The target is a YraN family protein from Moraxellaceae.

Target sequence: MDTIRTPQQQLGDWAEQCATYHAQQQGFHLITQNYHCRGGELDLVLVKNQLLVFMEVKARSNQHYGLASEMLTASKQKKMMKAIQHFLQHYPEYANYDYRFDLFAIQFQYSTQNTINLLQQHRPIPYHYEWIEHAFLWQD

Starting nanobody, numbered sequentially along the chain: DVQLQASGGGSVQAGGSLRLSCVASQNIPGLLGIGWYRQVPGSQRERVALILGDLTKYAGSVEGRFTISRDNAKNSIYLQMNNLKPEDSAVYYCRAQLNGYYWGQGTQVTVSS

Modelled complex:
């Protein structure tokens, strides 16, 4: 139970809310958020029909013009796969669903501090995003 | 695009075994999800077995009888089917998951009693 969130945690929560909103606009439903197990974690677990989407959410400042999407490190990939295995064992109703691994990359127009200021003032936050389906490559 | 070629189907008596193979046409770094599906006429394809990273899943009807495996050096996926039953008769398809879903052509498995 977190009663006080750091500004960085608040921004991450907001980014996940953005990803959830856009997924809901595409007909997905949120099953769980910030799923944790020993040695693993998942940002969002979403469902549409018989498709489960495990979505990683990455937030970036406006410091770069290039692609907002990146490959996950081998370490992060292993942690995510461990959490997925734990999730599917704990929720056997999804055992026969298709699985997909997506990246929601969000890029804020303003600096991290200015974006946090807007968030705390409950003001609109300008952003761009890219939703990359099938975003992960499996490494050895 | 990834092209997959499935083979190894055939006719066998109940209780027998078959090994299906699926070969990718080219090296693909990071194939995440690889599976076998089957379809009888008039039904939708159902998943039989899946490798997803380090995770392996089987349909309940084949668990303990079928084994999915991969050989990355040969770009190949296998389905070892033991103790076959007439209910296993179907067209079997392999599927790879990369930047989308890619299907092999089907291979027919027929199990006679």
């Amino acid at each position: 139970m977190d009663t006080i969130r750091t500004p960085q945690q608040q921004l991450g929560d907001w980014a996940e809310q953005c990803a959830t909103y856009h997924a809901q606009q595409q007909g997905f439903h949120l099953i769980t958020q910030n799923y944790h197990c020993r040695g693993g974690e998942l940002d969002l677990v979403l469902v549409k029909n018989q498709l489960l989407v495990f979505m990683e959410v990455k937030a970036r400042s406006n410091q770069h013009y290039g692609l907002a999407s990146e490959m996950l490190t081998a370490s992060k990939q292993k942690k995510m796969m461990k959490a997925i295995q734990h999730f599917l064992q704990h929720y056997p109703e999804y055992a026969n669903y298709d699985y997909r691994f997506d990246l929601f990359a969000i890029q804020f127009q303003y600096s991290t501090q200015n974006t946090i200021n807007l968030l705390q003032q409950h003001r609109p936050i300008p952003y761009h995003y890219e939703w990359i389906e099938h975003a992960f490559l499996w490494q050895d | 695009d990834v092209q997959l070629q499935a083979s190894g189907g055939g006719s066998v008596q109940a209780g027998g075994s078959l090994r299906l193979s699926c070969v990718a046409s080219q090296n693909i770094p990071g194939l995440l999800g690889i599976g076998w599906y089957r379809q009888v006429p008039g039904s939708q394809r159902e998943r039989v077995a899946l490798i997803l990273g380090d995770l392996t899943k089987y349909a309940g009807s084949v668990e303990g009888r079928f084994t999915i495996s991969r050989d990355n050096a040969k770009n190949s996926i296998y389905l070892q089917m033991n103790n076959l039953k007439p209910e296993d008769s179907a067209v079997y398809y392999c599927r790879a998951q990369l930047n989308g879903y890619y299907w092999g052509q089907g291979t027919q498995v027929t199990v006679s009693s």

All structures and binding changes described here are computational predictions, not observations.

Problem: The binder's I34, in CDR1, has no steady contact with the target. What does I34D do?

Solution: The predicted effect is positive, and this becomes the best design so far. D34 hydrogen-bonds to and packs against the target's strand residue Y99, probably giving its hydroxyl a partner that isoleucine cannot supply. CDR2 also gains contacts with the target's helix, though the binder's Y37 loses its hydrogen bond to target D98.

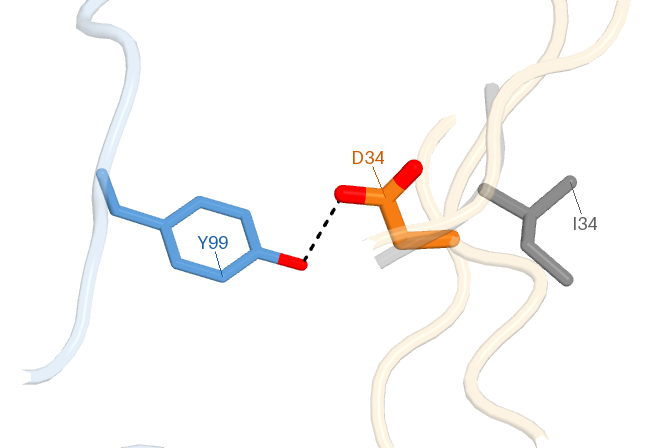
I34D beside target Y99, with the old side chain gray, the new one orange and target residues blue. Only one of the repeated predictions is pictured each time, with dashes for its possible hydrogen bonds; the text follows the consensus of the predictions, so the two can differ.

Problem: In CDR3, the binder's N99 only grazes target H134. How does N99F fare?

Solution: Its predicted effect is negative. The ring merely brushes target H134 and A135, while binder D34 stops packing on target Y99. In this setting, the added bulk seems to find little to grip.

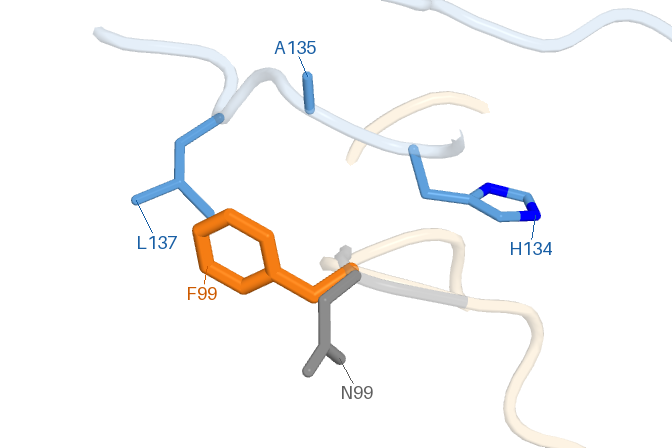
N99F with target H134, A135 and L137.

Problem: The binder's L50, in CDR2, packs on target Y99. What follows from L50I?

Solution: A large negative effect is predicted. I50 still meets the tyrosine, but binder D34 loses both its hydrogen bond and its packing there. Branching nearer the backbone may disturb the fit around that ring.

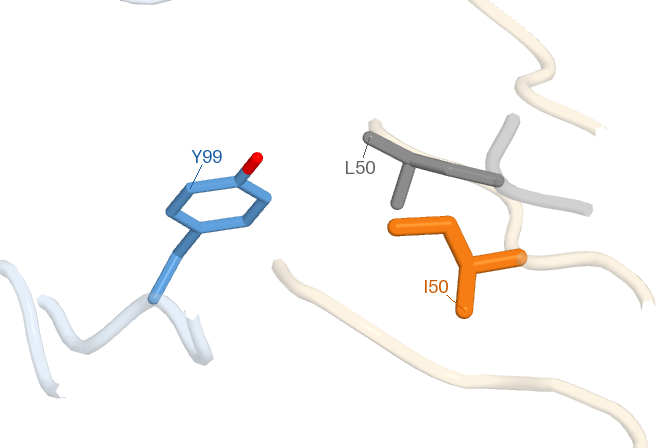
L50I next to target Y99.

Problem: Also in CDR2, L52 rests against the target's M81 and Y99. What happens with L52A?

Solution: The predicted effect is negative. Alanine scarcely reaches target M81 and Q85, and the binder's D34 and D54 lose their hydrogen bonds to the target. Leucine likely fills space between helix and strand that a methyl group cannot.

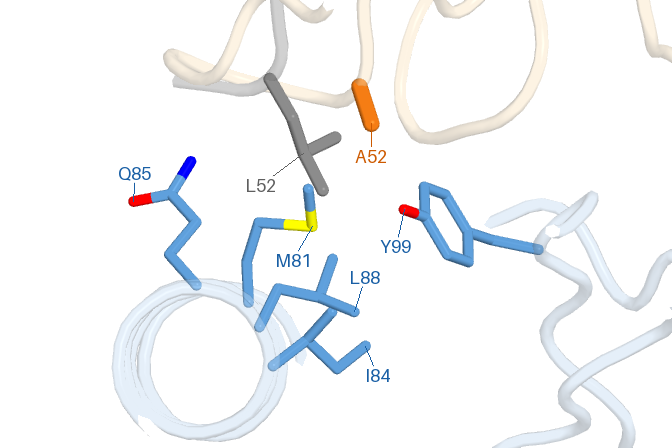
L52A among target M81, I84, Q85, L88 and Y99.

Problem: The binder's Y101, in CDR3, hydrogen-bonds to the backbone of target Y99 and packs on H134. What about Y101S?

Solution: The predicted effect is strongly negative, with no reliable binding pose. Serine keeps a hydroxyl but presumably lacks the reach and ring surface for those contacts.

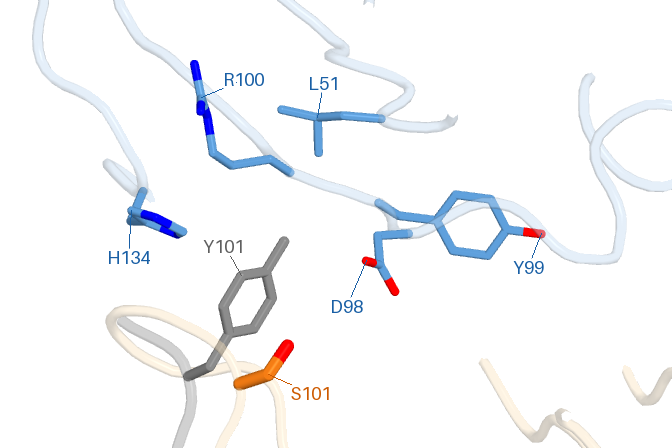
Y101S with target D98, Y99, R100 and H134.

Problem: K57, in the binder's CDR2, lightly touches L88 on the target's helix. How does K57L compare?

Solution: The mutation has a large negative predicted effect, and the complex cannot be placed with confidence. So light a contact does not explain this, though a branched side chain may fit poorly here.

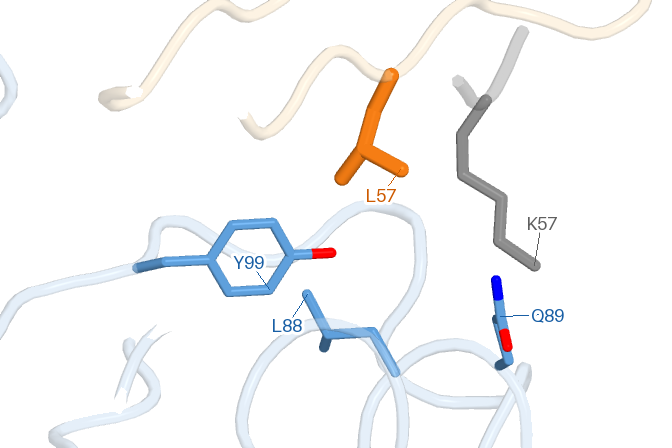
K57L near target L88, Q89 and Y99.

Problem: Binder L50 packs on target Y99, while in CDR3, L98 grazes target H134 and F136, and G100 grazes H134. What do L50Y, L98N and G100V do together?

Solution: Their predicted effect is strongly negative, leaving no convincing pose. Crowding at binder position 50 or 100 is plausible, but no single mutation can be blamed.

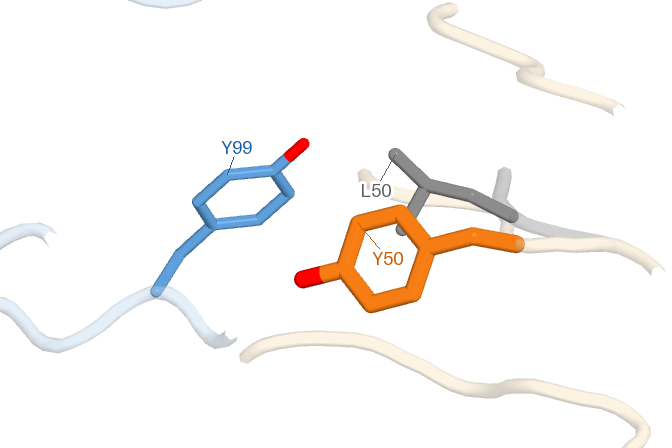
L50Y beside target Y99.

Problem: The binder's L98 makes only glancing contact with the target's loop at H134 and F136. What does L98G do alone?

Solution: Here the predicted effect is positive, and L98G joins I34D in the best design so far. Glycine skims the same residues, while binder L32 gains packing on target W138 and D34 loses its packing on Y99. Removing the side chain may let CDR3 settle more easily.

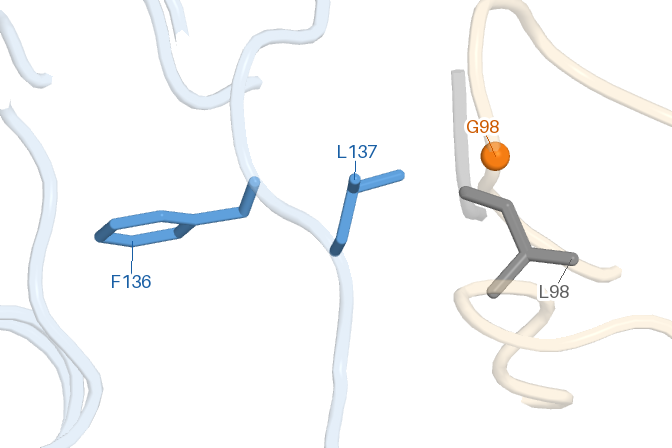
L98G with target F136 and L137.

Problem: Binder G33, in CDR1, has no steady contact, K57 brushes target L88, and N99 brushes H134. What comes of combining G33L, K57M and N99F?

Solution: The combination has a positive predicted effect, and all three mutations are carried forward. L33 makes no steady contact, M57 packs on target A95, and F99 lies against target A135, F136 and L137. Binder L32 and Q97 also gain packing on target F101. Since N99F was unfavorable earlier, its fit may depend on G98 or the accompanying mutations, and none can take sole credit.

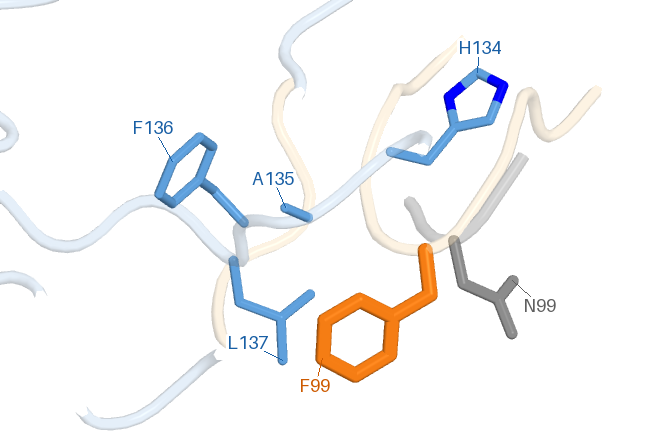
N99F with target H134, A135, F136 and L137.

Problem: Binder G53, in CDR2, grazes target Q85, G98 skims the target's H134 loop, and F99 packs on its A135, F136 and L137. How do G53D, G98S and F99Y fare together?

Solution: The prediction is a large negative effect. The binder's D53 and S98 touch only lightly, and its new tyrosine packs on L137 alone. Packing on target F101 also disappears. Reduced nonpolar contact may be responsible, but the mutations cannot be separated.

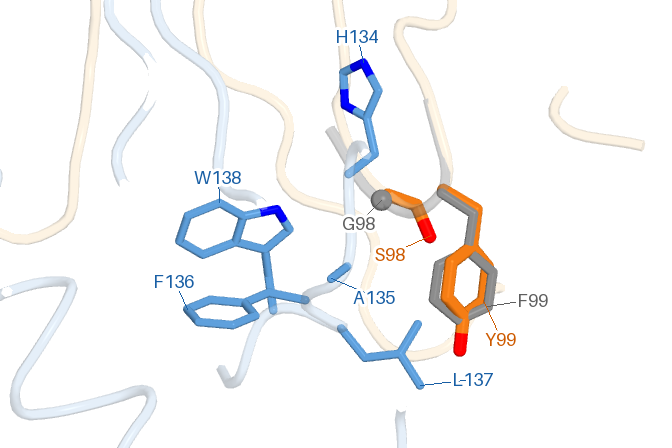
F99Y and G98S beside the target's loop from H134 to W138.

Problem: Binder G98 and G100 flank F99, both grazing target H134 while the ring packs on A135 to L137. What about G98D, F99V and G100S?

Solution: No dependable pose emerges, and the predicted effect is strongly negative. Losing the ring, adding a charge or restricting the glycine backbone could each contribute.

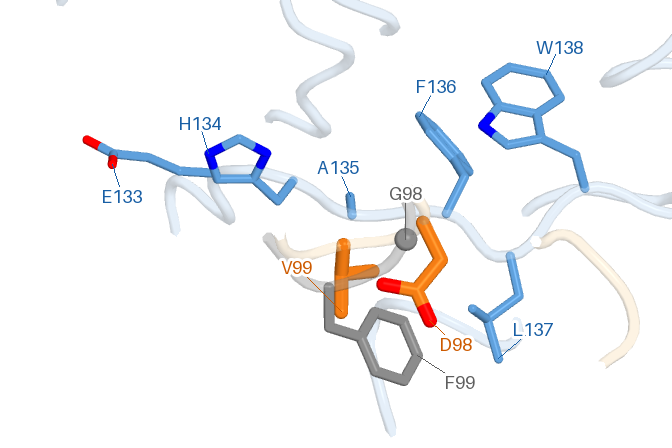
F99V and G98D, laid onto the earlier design's pose, with target E133 to W138.

Problem: The binder's F99 lies against target A135, F136 and L137. What does F99M do?

Solution: Its predicted effect is large and negative. Methionine only brushes target H134, and binder L32 and Q97 lose their packing on target F101. A flexible nonpolar chain apparently cannot replace the flat ring in this setting.

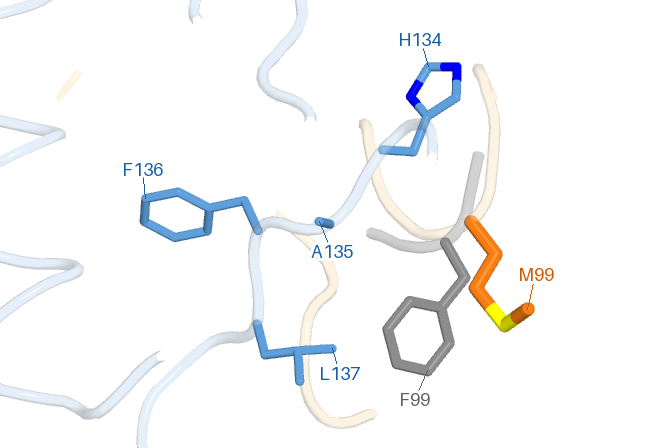
F99M with target H134, A135, F136 and L137.

Problem: Binder G98 skims target H134, F136 and L137. What follows from G98Y?

Solution: The predicted effect is negative. The tyrosine packs on target L137, but binder Q97 loses its hydrogen bond to the backbone of target Y99 and its packing on F101, despite a new bond to Y99's side chain. As with leucine, bulk here seems to shift neighboring contacts unfavorably.

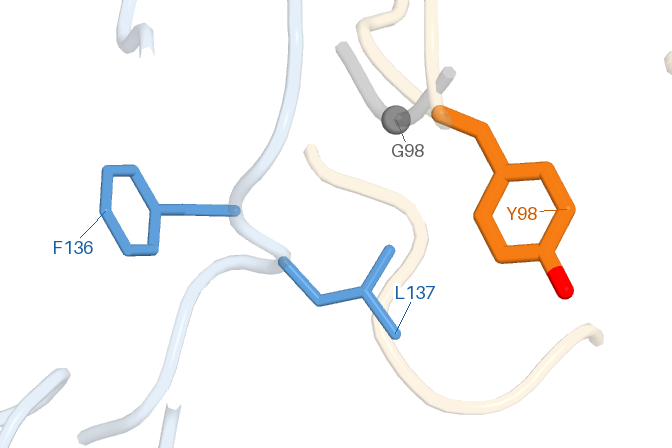
G98Y beside target F136 and L137.

Problem: The binder's G100 has just a light contact with target H134. How does G100P fare?

Solution: A strongly negative effect is predicted, with no trustworthy pose. Proline may forbid a backbone shape that CDR3 needs, which would fit the poor results of the combinations that replaced this glycine.

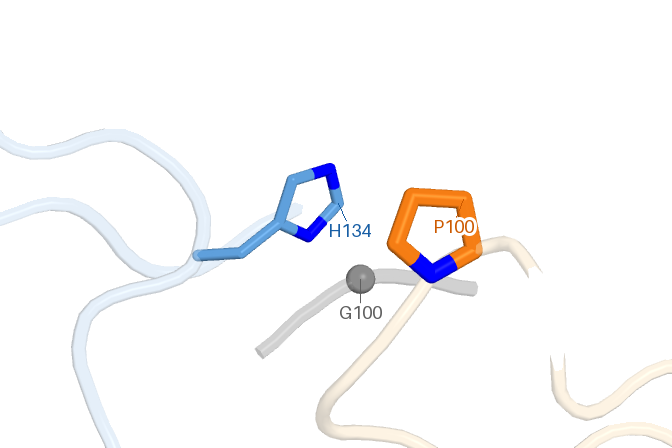
G100P, laid onto the earlier design's pose, near target H134.

Problem: Binder F99 covers the target's loop from A135 to L137. What happens with F99G?

Solution: The predicted effect is strongly negative. Glycine forms a backbone-to-backbone hydrogen bond with target H134, but the ring's contacts vanish, as does packing on target F101. The new bond apparently cannot make up for them.

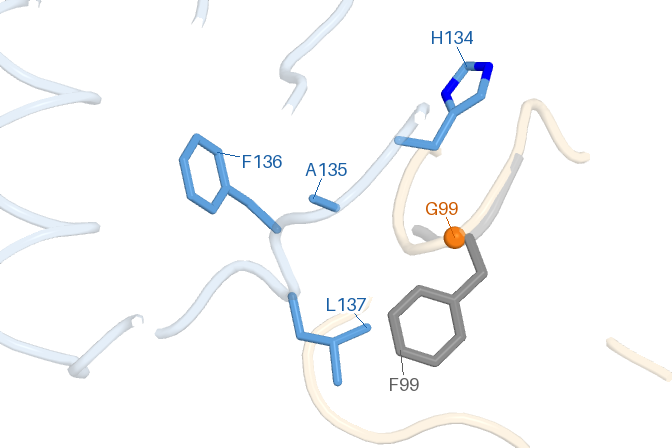
F99G with target H134, A135, F136 and L137.

Problem: The binder's L55, in CDR2, packs along the target's helix at Q85, L88 and Q89. What does L55N do?

Solution: The mutation brings a large negative predicted effect, and the pose becomes uncertain. Asparagine is similar in size but polar, so it probably suits L88 and the glutamines' carbon chains poorly.

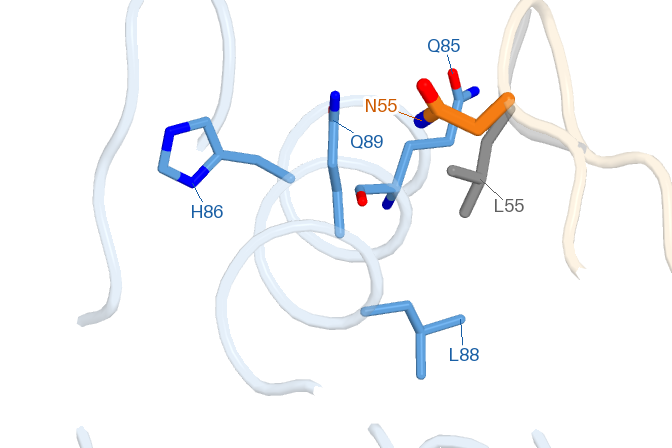
L55N, laid onto the earlier design's pose, with target Q85, H86, L88 and Q89.

The best design overall carries G33L, I34D, K57M, L98G and N99F. It is predicted to be far better than the start, with a confidently modelled interface.

Final sequence: DVQLQASGGGSVQAGGSLRLSCVASQNIPGLLLDGWYRQVPGSQRERVALILGDLTMYAGSVEGRFTISRDNAKNSIYLQMNNLKPEDSAVYYCRAQGFGYYWGQGTQVTVSS

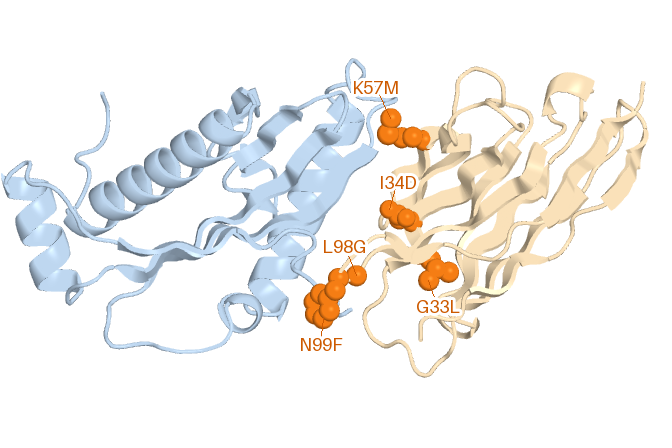
The final complex, with the target pale blue, the binder pale orange and side chains that differ from the start as orange spheres.

The predictions favor a binder that surrounds the target's Y99 with aspartate at 34 for hydrogen bonding, leucine at 52 for packing, and Q97 and Y101 to engage its backbone. Nearby, binder R95 forms a salt bridge with target D98, and R47 hydrogen-bonds to the backbone of A95 and Y97, though neither arginine was varied. Nonpolar side chains cover the rest: binder L55 on the helix, M57 on A95, and L32 on F101 and W138.

Against the target's A135 to L137 loop, the predictions favor phenylalanine at binder position 99, flanked by glycines and accompanied by L33 and M57. They disfavor bulk at 98, proline at 100, isoleucine in place of L50, leucine at 57, asparagine at 55, and shortening L52 or Y101.